The starting design was a 121-residue nanobody set against a bacterial thioredoxin-dependent peroxiredoxin. Its structures and all the outcomes that follow are computed predictions, untested by experiment.

Target: MLNQKIREVIAQFRRELPPELSALIEQGAGEISALDISERALGAGAIAPVFSLANQNGQPRTLADYLARGPVVLTFYRGIWCPYCNLQIHEYAQRLDEIRSAGAQLVALSPEKPQAMEIYLANGVDESLLAGAPENVPFDILHDERNAVARAFGLVFTLPESHRRLLSMLKVDVVAANGDDSFAFPDPATYVIAPNGVIAWAFVPNNYRRRAEVEHIIKAVHGLVA

Starting nanobody: QVQLVESGGGLVQAGGSLRLSCAASGFVFRSHFMHWYRQAPGKEREWVAAIGGGGGRGHYADSVKGRFTISRDNAKNTVYLQMNSLKPEDTAVYYCNVKDPKKILGGEQYWGQGTQVTVSA

Modelled complex:
């Protein structure tokens, strides 16, 4: 299960990271949780905001084009520097056939430029963060420039100072990689959107170290009236 | 300890090609990103390319993308930089680099001695 793998990584970090880094992680996790993003984000019953964005290959994609092929699983993620995002994307890639067999298309949104990996490497990032970064992802990753779509879903928050310091110490240049100096990021929410454009199911964690399980996504897709 | 030894530099005319090699020792080579950097006279050292331990796709600075190809041979503990369509602007000392594999923060970088590439007009 994905969240069990995430809990194992959390436990490993608590054992192995320098106390200063661990303290910054936990302080910011508490501050993010206190924002109560789940209370203001779009939920089940809302109409999904439309979008037209480029995928990782520069090809334009619209929500309408996806919905013409069936329900859409739409997941927001913070970036390739985030180990929990990388675990999630790998899990979804491995289980993509299950999601597609249920009748849904999977698409991910991120504020990162398509060249984020090169930007991070050029700027001397702590490469231990990138070891799990997905390469050749078998579904579309759309560039949500300046978090415009995430903001329309009510998912955007400003990264707390503790996490900005953490990223600085790890040389994660999100300003360059996102082309945006606001430190705005999406909550790592996952939505199931029915073909009529209505959100049928939403997972909006206040704890950014939790992610939607494929089993729950598939159950939500199966719950749709064809 | 960690040792990186570059070779393959030289003088070449614009439009020509060179292949650089970097022999690595003193660490578990296949577990780490390997990098090429370069430093032109009077300029700061700049990142050129990187490749992950598994030998997947190469990553490149915009200035060299499409002209340079990074690769690695994990059996020989060697990373390569194939440089095609060379320009006078590519003239620099080229360095092989690996980040300290045992630290999450503030780890040392290890550098080779460098190999000179000179591209004449």
């Amino acid at each position: 299960m994905l969240n069990q793998k995430i809990r194992e990584v959390i436990a490993q970090f608590r054992r192995e990271l320098p106390p200063e880094l661990s303290a910054l992680i936990e302080q910011g996790a508490g501050e993010i949780s206190a924002l109560d993003i789940s209370e203001r984000a779009l939920g089940a019953g809302a109409i999904a905001p439309v979008f037209s964005l480029a995928n990782q290959n520069g090809q334009p994609r619209t929500l309408a084009d996806y919905l013409a092929r069936g329900p859409v699983v739409l997941t927001f993620y913070r970036g390739i520097w985030c180990p929990y995002c990388n675990l999630q994307i790998h899990e979804y890639a491995q289980r993509l056939d299950e999601i597609r067999s249920a009748g849904a298309q999977l698409v991910a949104l991120s504020p990162e430029k398509p060249q984020a990996m090169e930007i991070y490497l050029a700027n001397g990032v702590d490469e231990s963060l990138l070891a799990g970064a997905p390469e050749n992802v078998p579904f579309d990753i759309l560039h949500d420039e300046r978090n415009a779509v995430a903001r329309a879903f009510g998912l955007v928050f400003t990264l707390p100072e503790s996490h900005r310091r953490l990223l600085s110490m790890l040389k994660v240049d999100v300003v360059a990689a996102n082309g945006d100096d606001s430190f705005a990021f999406p909550d790592p929410a996952t939505y199931v959107i029915a073909p009529n454009g209505v959100i049928a199911w939403a997972f909006v964690p206040n704890n950014y170290r939790r992610r939607a399980e494929v089993e729950h996504i598939i159950k939500a897709v199966h719950g749709l009236v064809a | 300890q960690v040792q990186l030894v570059e070779s393959g530099g030289g003088l070449v005319q614009a439009g020509g090609s060179l292949r650089l090699s970097c022999a690595a020792s003193g660490f578990v080579f296949r577990s780490h990103f390997m990098h090429w950097y370069r430093q032109a006279p009077g300029k700061e050292r700049e990142w050129v390319a990187a490749i992950g331990g598994g030998g997947g796709r190469g990553h490149y600075a915009d200035s060299v993308k499409g002209r340079f190809t990074i690769s690695r041979d994990n059996a020989k503990n060697t990373v390569y930089l194939q440089m095609n369509s060379l320009k006078p602007e590519d003239t620099a000392v080229y360095y092989c680099n690996v980040k300290d594999p045992k630290k999450i923060l503030g780890g040392e970088q290890y550098w080779g001695q460098g190999t000179q590439v000179t591209v004449s007009a």

Counting sequentially along each chain, the binder's Phe33, Trp47 and His59 gathered around Leu121 on a target helix. Binder His35 hydrogen-bonded to target Glu127, and binder Arg57 formed a salt bridge with target Glu118. In CDR3, Ile104 rested on the target's Leu17, and Leu105 on its Leu21, Met169 and Leu170. Each step edited the best design so far, called the parent.

The first step, R57S+L105I, was expected to hurt badly. In CDR2, serine gave up the salt bridge to target Glu118. In CDR3, isoleucine kept target Leu170 but exchanged Leu21 and Met169 for Leu17. Binder Phe33 also left target Leu121, and neither edit could be blamed alone.

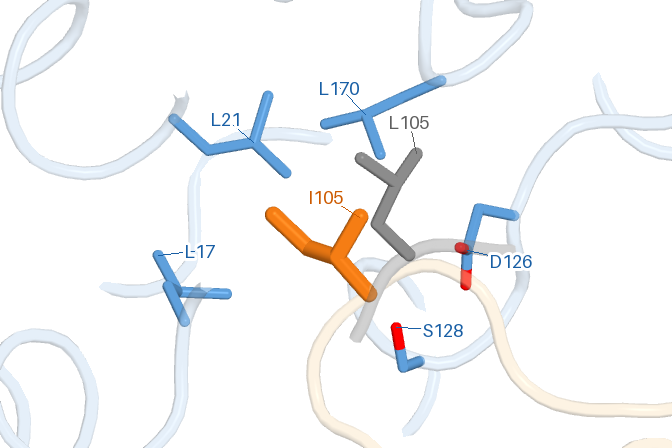
L105I near target Leu17, Leu21 and Leu170, with the old binder overlaid on the new pose, the old side chain gray, the new one orange and target residues blue. Dashes in these pictures mark polar contacts in a single prediction; the discussion ignores those that don't recur across predictions.

Next came F33R+H59N, which was expected to hurt. Arg33 in CDR1 traded packing on target Leu121 and Glu127 for a salt bridge to Glu135, while Asn59 in CDR2 lost Leu121 and the hydrogen bond to Glu118. The pose shifted, breaking the binder's His35 and Arg57 contacts. The new polar bonds apparently did not repay these losses.

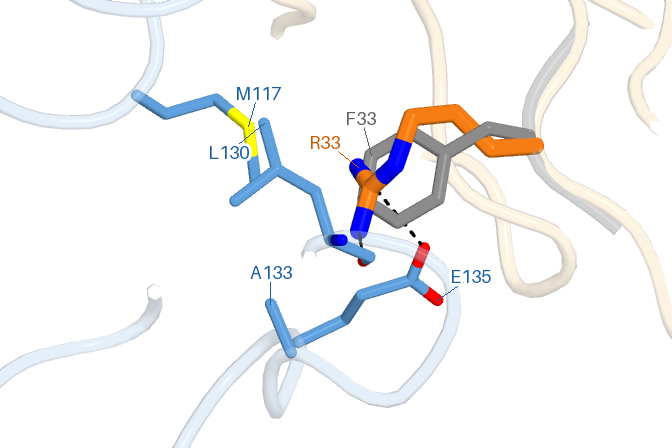
F33R beside target Met117, Leu130 and Glu135, with the old binder overlaid on the new pose.

F33W+L105F was expected to help. Tryptophan kept target Leu121 and Glu127 and extended to Leu130, while phenylalanine met the same Leu21, Met169 and Leu170 as before. Larger rings plausibly covered these greasy surfaces more fully. Both edits were carried forward.

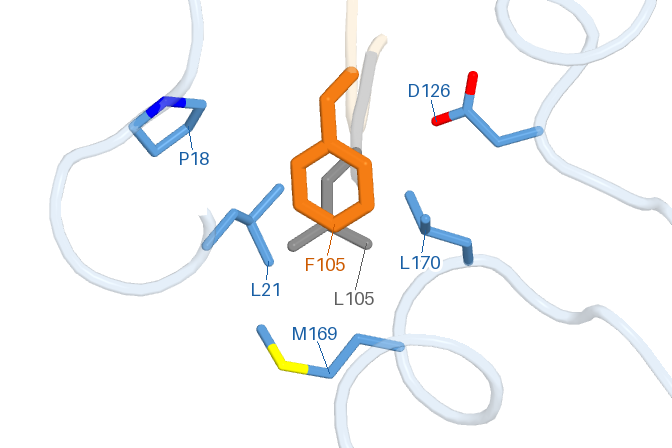
L105F beside target Leu21, Met169 and Leu170.

With K99L+I104Y, both in CDR3, the change was expected to hurt severely. Lys99 had hydrogen-bonded to the backbone of target Val125 and leaned on Glu127, and Ile104 had packed on target Glu16 and Leu17. Leucine cannot make that side-chain bond, and tyrosine may have been too bulky, but the variant could not be placed reliably, leaving the cause uncertain.

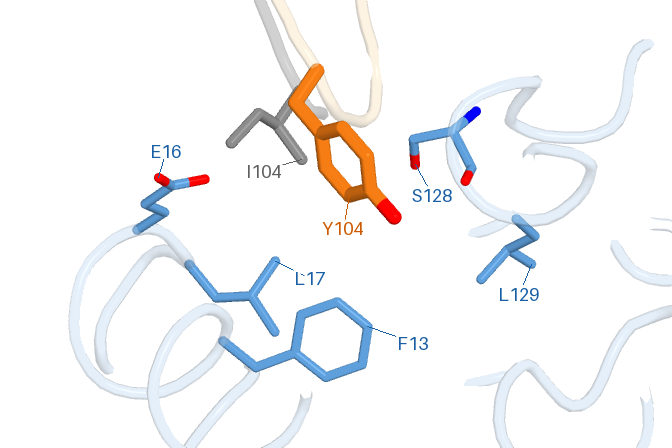
I104Y near target Glu16, Leu17 and Ser128, with the variant overlaid on the parent's pose.

On its own, F105I was expected to hurt. Isoleucine held target Leu21 and Leu170 but lost Met169. Its shorter side chain, branched close to the backbone, probably fitted this patch less well than a flat ring.

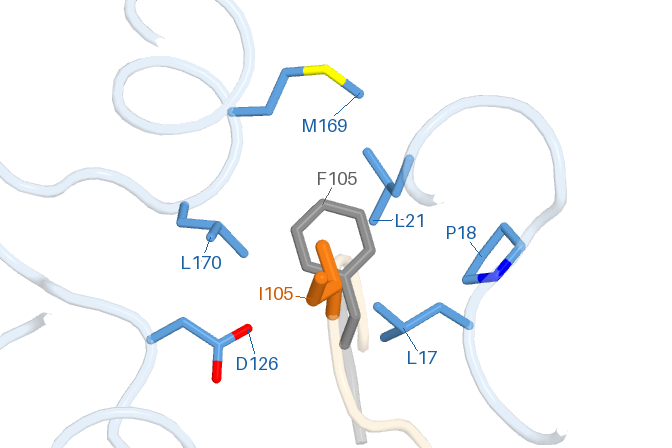
F105I beside target Leu21, Met169 and Leu170.

H35R+I104S was expected to hurt a great deal, although both new residues found partners. Arg35 in CDR1 turned a hydrogen bond with target Glu127 into a salt bridge, and Ser104 hydrogen-bonded to target Glu16. However, the packing at 104 vanished, and binder Phe105 slipped off target Leu21. Lost nonpolar contact, or crowding by arginine, may have outweighed the gains.

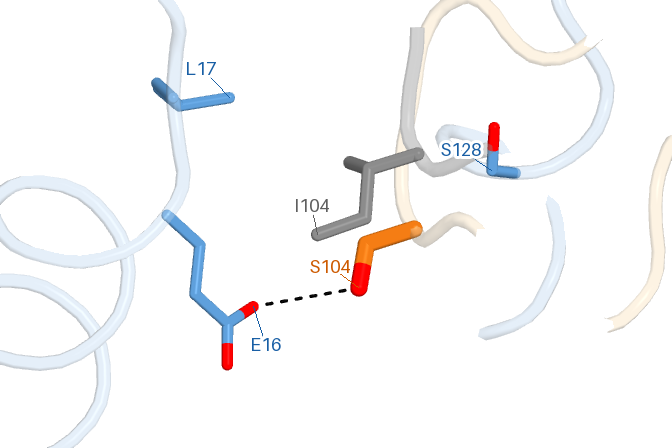
I104S beside target Glu16, Leu17 and Ser128.

The following step, G52R, was expected to help. This CDR2 glycine had made no lasting contact. Arginine reached a target loop, hydrogen-bonding to the backbone of Ala131 and Ala133 and forming a salt bridge with Glu135. Its long, positive side chain seemed well suited to backbone oxygens beside an acid, and it displaced no existing side chain. This became the parent, in which binder Phe105 now lay among target Phe13, Leu17, Leu21, Asp126, Ser128, Leu129 and Leu170.

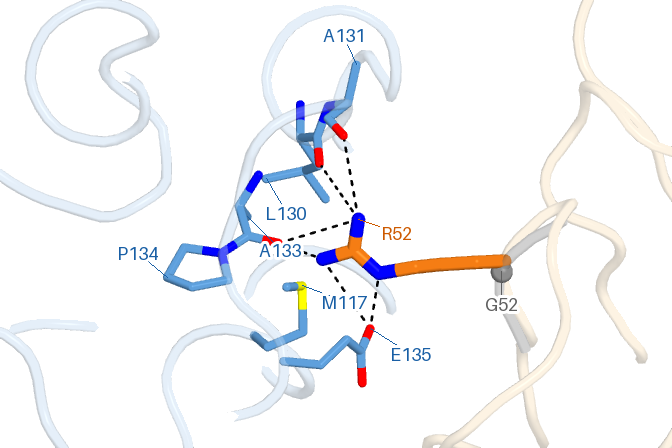
G52R beside target Ala131, Ala133 and Glu135.

F105Y was expected to make little difference. Tyrosine settled on target Leu21, Met169 and Leu170, a narrower footprint, while binder Trp33 lost target Leu130 and binder Ala50 lost Leu121. The contacts did not explain why this cost so little. The parent stayed.

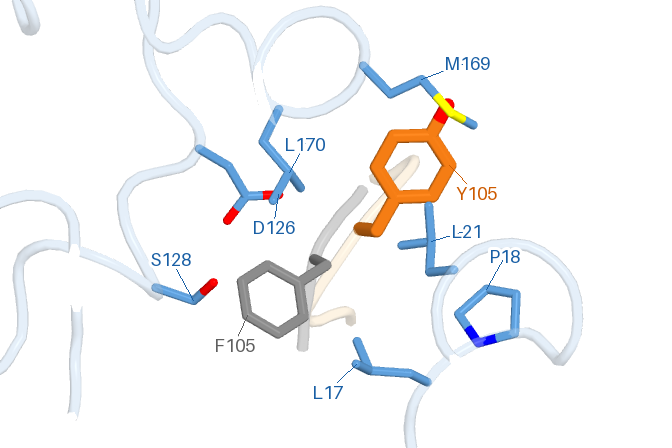
F105Y beside target Leu21, Met169 and Leu170.

For H59R+G106R, the expected effect was about neutral. Arg59 retained target Met117, Glu118 and Leu121, replacing the hydrogen bond to Glu118 with a salt bridge. Arg106 in CDR3 only repeated glycine's backbone bond to target Asp126. The added charges reached no new partners, and neither edit was kept.

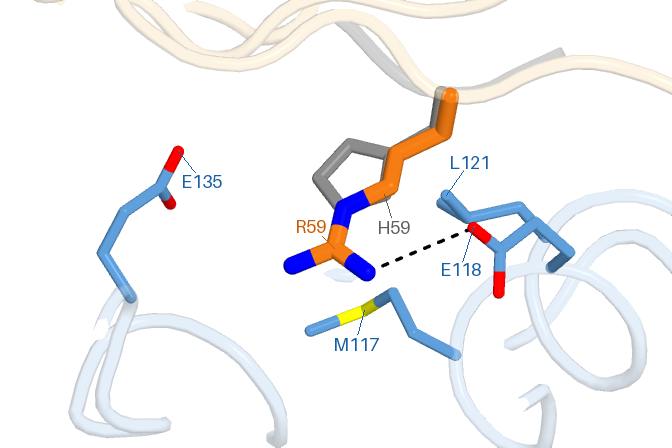
H59R beside target Met117, Glu118 and Leu121.

A50L+F105L was expected to hurt heavily. Leu50 in CDR2 touched target Leu121 as alanine had, but binder Trp33 and His59 both lost that residue, and Trp33 also left Glu127. This suggested that the larger side chain crowded its neighbors. Meanwhile, Leu105 kept only target Leu21, Asp126 and Leu170.

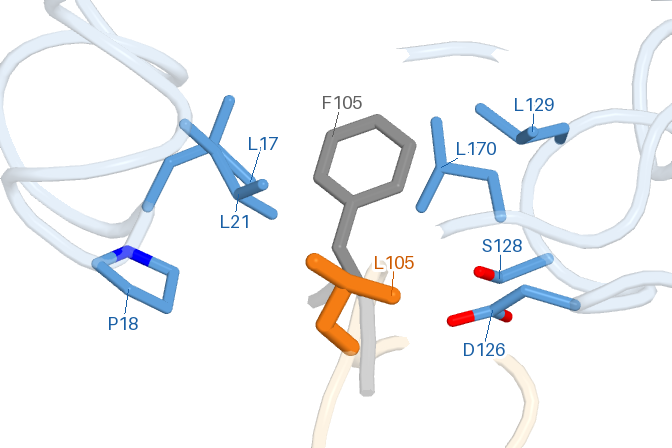
F105L beside target Leu21, Asp126 and Leu170.

Then I104P+F105L was expected to leave things much as they were. Proline abandoned target Glu16 and only grazed Asp126, and leucine merely brushed its neighbors. Such thin contacts did not account for the outcome, but leucine's acceptance here pointed toward A50L as the likelier trouble in the previous step. The parent was unchanged.

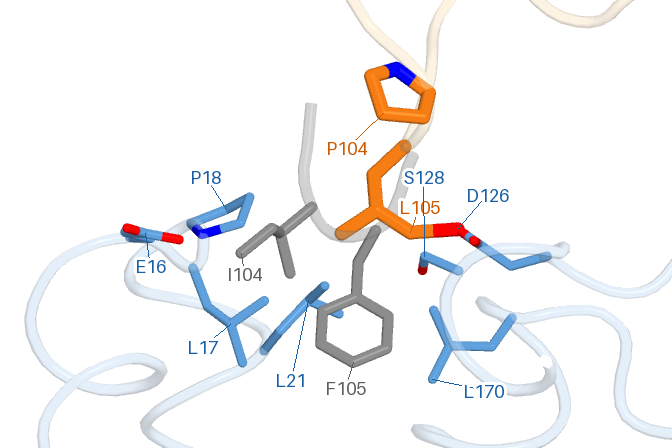
I104P+F105L near target Glu16, Leu21, Asp126 and Leu170.

R57Y was expected neither to help nor to hurt. Tyrosine surrendered the salt bridge to target Glu118, packed on Glu135 and Asn136, and hydrogen-bonded to the latter. Binder His59 also gained a bond to target Glu135. One set of contacts seemed to substitute for another, and arginine stayed.

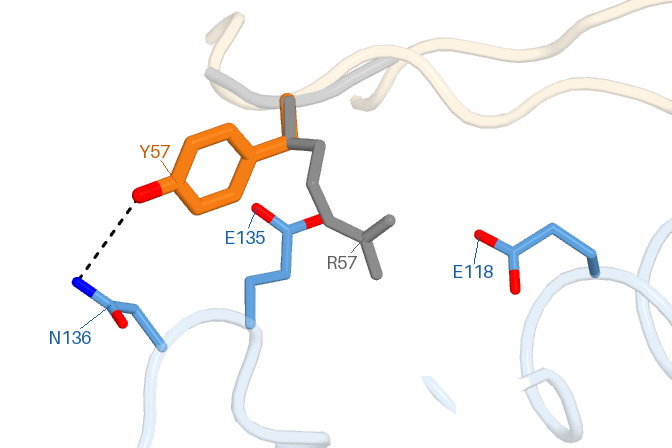
R57Y with target Glu118, Glu135 and Asn136.

Little change was expected from I104L+F105H. Leucine packed on target Glu16 just as isoleucine had. Histidine covered less of the nonpolar patch but kept target Leu21 and Leu170 and added a hydrogen bond to Asp126, perhaps offsetting the loss. Neither edit was adopted.

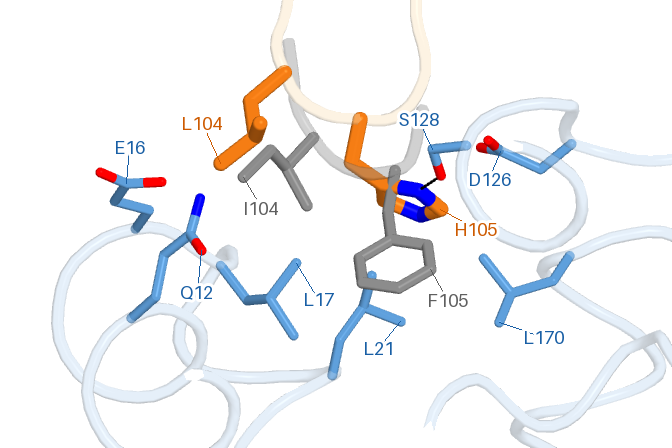
I104L+F105H near target Glu16, Leu21, Asp126 and Leu170.

I104K+G106L was expected to help. Lysine preserved the packing on target Glu16 and added a salt bridge to it. Leucine kept the backbone bond to target Asp126 and covered Leu21 and Met169, where glycine had offered no side chain. Binder Phe105 let go of target Asp126. Both edits matched their surroundings, though their shares could not be separated, and both entered the parent.

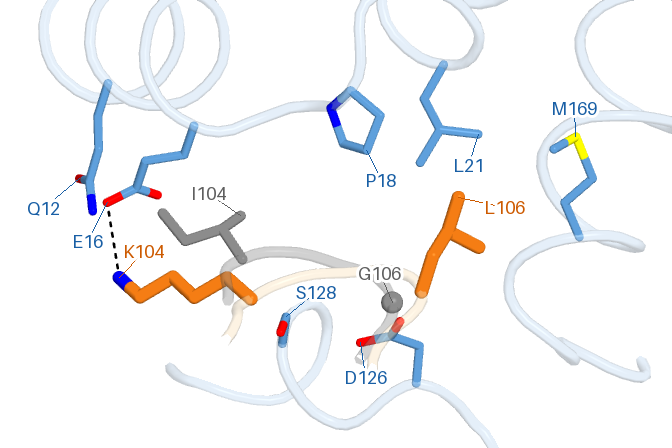
I104K+G106L beside target Glu16, Leu21, Asp126 and Met169.

G53P+R57Y was expected to have no clear effect. Proline in CDR2, like glycine, found no stable partner. Tyr57 again exchanged the salt bridge with target Glu118 for packing on Glu135, this time bonding to it through the binder's backbone. The parent was retained.

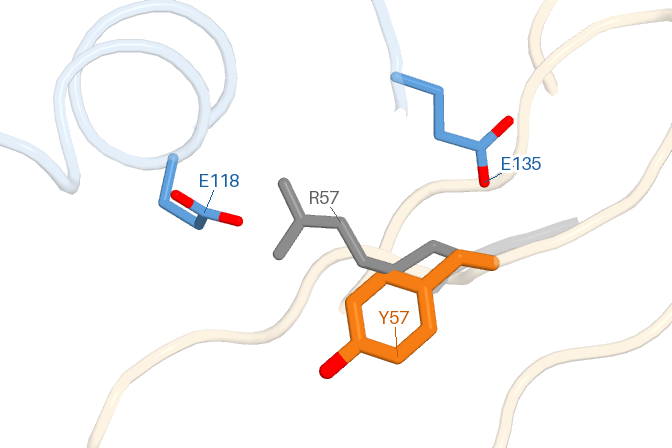
R57Y with target Glu118 and Glu135.

The best design therefore carried F33W+G52R+I104K+L105F+G106L. It had a confidently modelled interface and was predicted to be far better than the start.

Final nanobody: QVQLVESGGGLVQAGGSLRLSCAASGFVFRSHWMHWYRQAPGKEREWVAAIRGGGGRGHYADSVKGRFTISRDNAKNTVYLQMNSLKPEDTAVYYCNVKDPKKKFLGEQYWGQGTQVTVSA

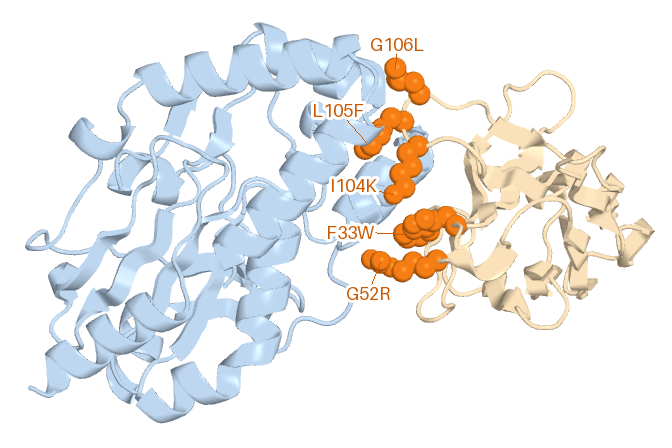
The whole final complex, with the target pale blue, the binder pale orange and the side chains changed from the start as orange spheres.

What the predictions favored against this target was close coverage of two nonpolar patches, with positive charges reaching nearby glutamates. Around target Leu121, that meant aromatic rings at binder 33 and 47, a small alanine at 50, and histidine or arginine at 59. On the other patch, Phe105 covered target Phe13, Leu17 and Leu129, while Leu106 covered Leu21 and Met169. Tyrosine was tolerated at 105, as were histidine and leucine in some pairings.

Among polar contacts, the clearest predicted gain was binder Arg52 reaching target Glu135 and the nearby backbone. Binder Lys104 paired with target Glu16, binder His35 and Lys99 met Glu127, and position 57 accepted arginine or tyrosine.

The predictions argued against isoleucine at 105 and, less certainly because the edits came in pairs, against bulk at 50, arginine at 33 or 35, leucine at 99, asparagine at 59, serine at 57, and serine or tyrosine at 104. New salt bridges were favored when they reached a fresh partner and left the surrounding packing largely intact.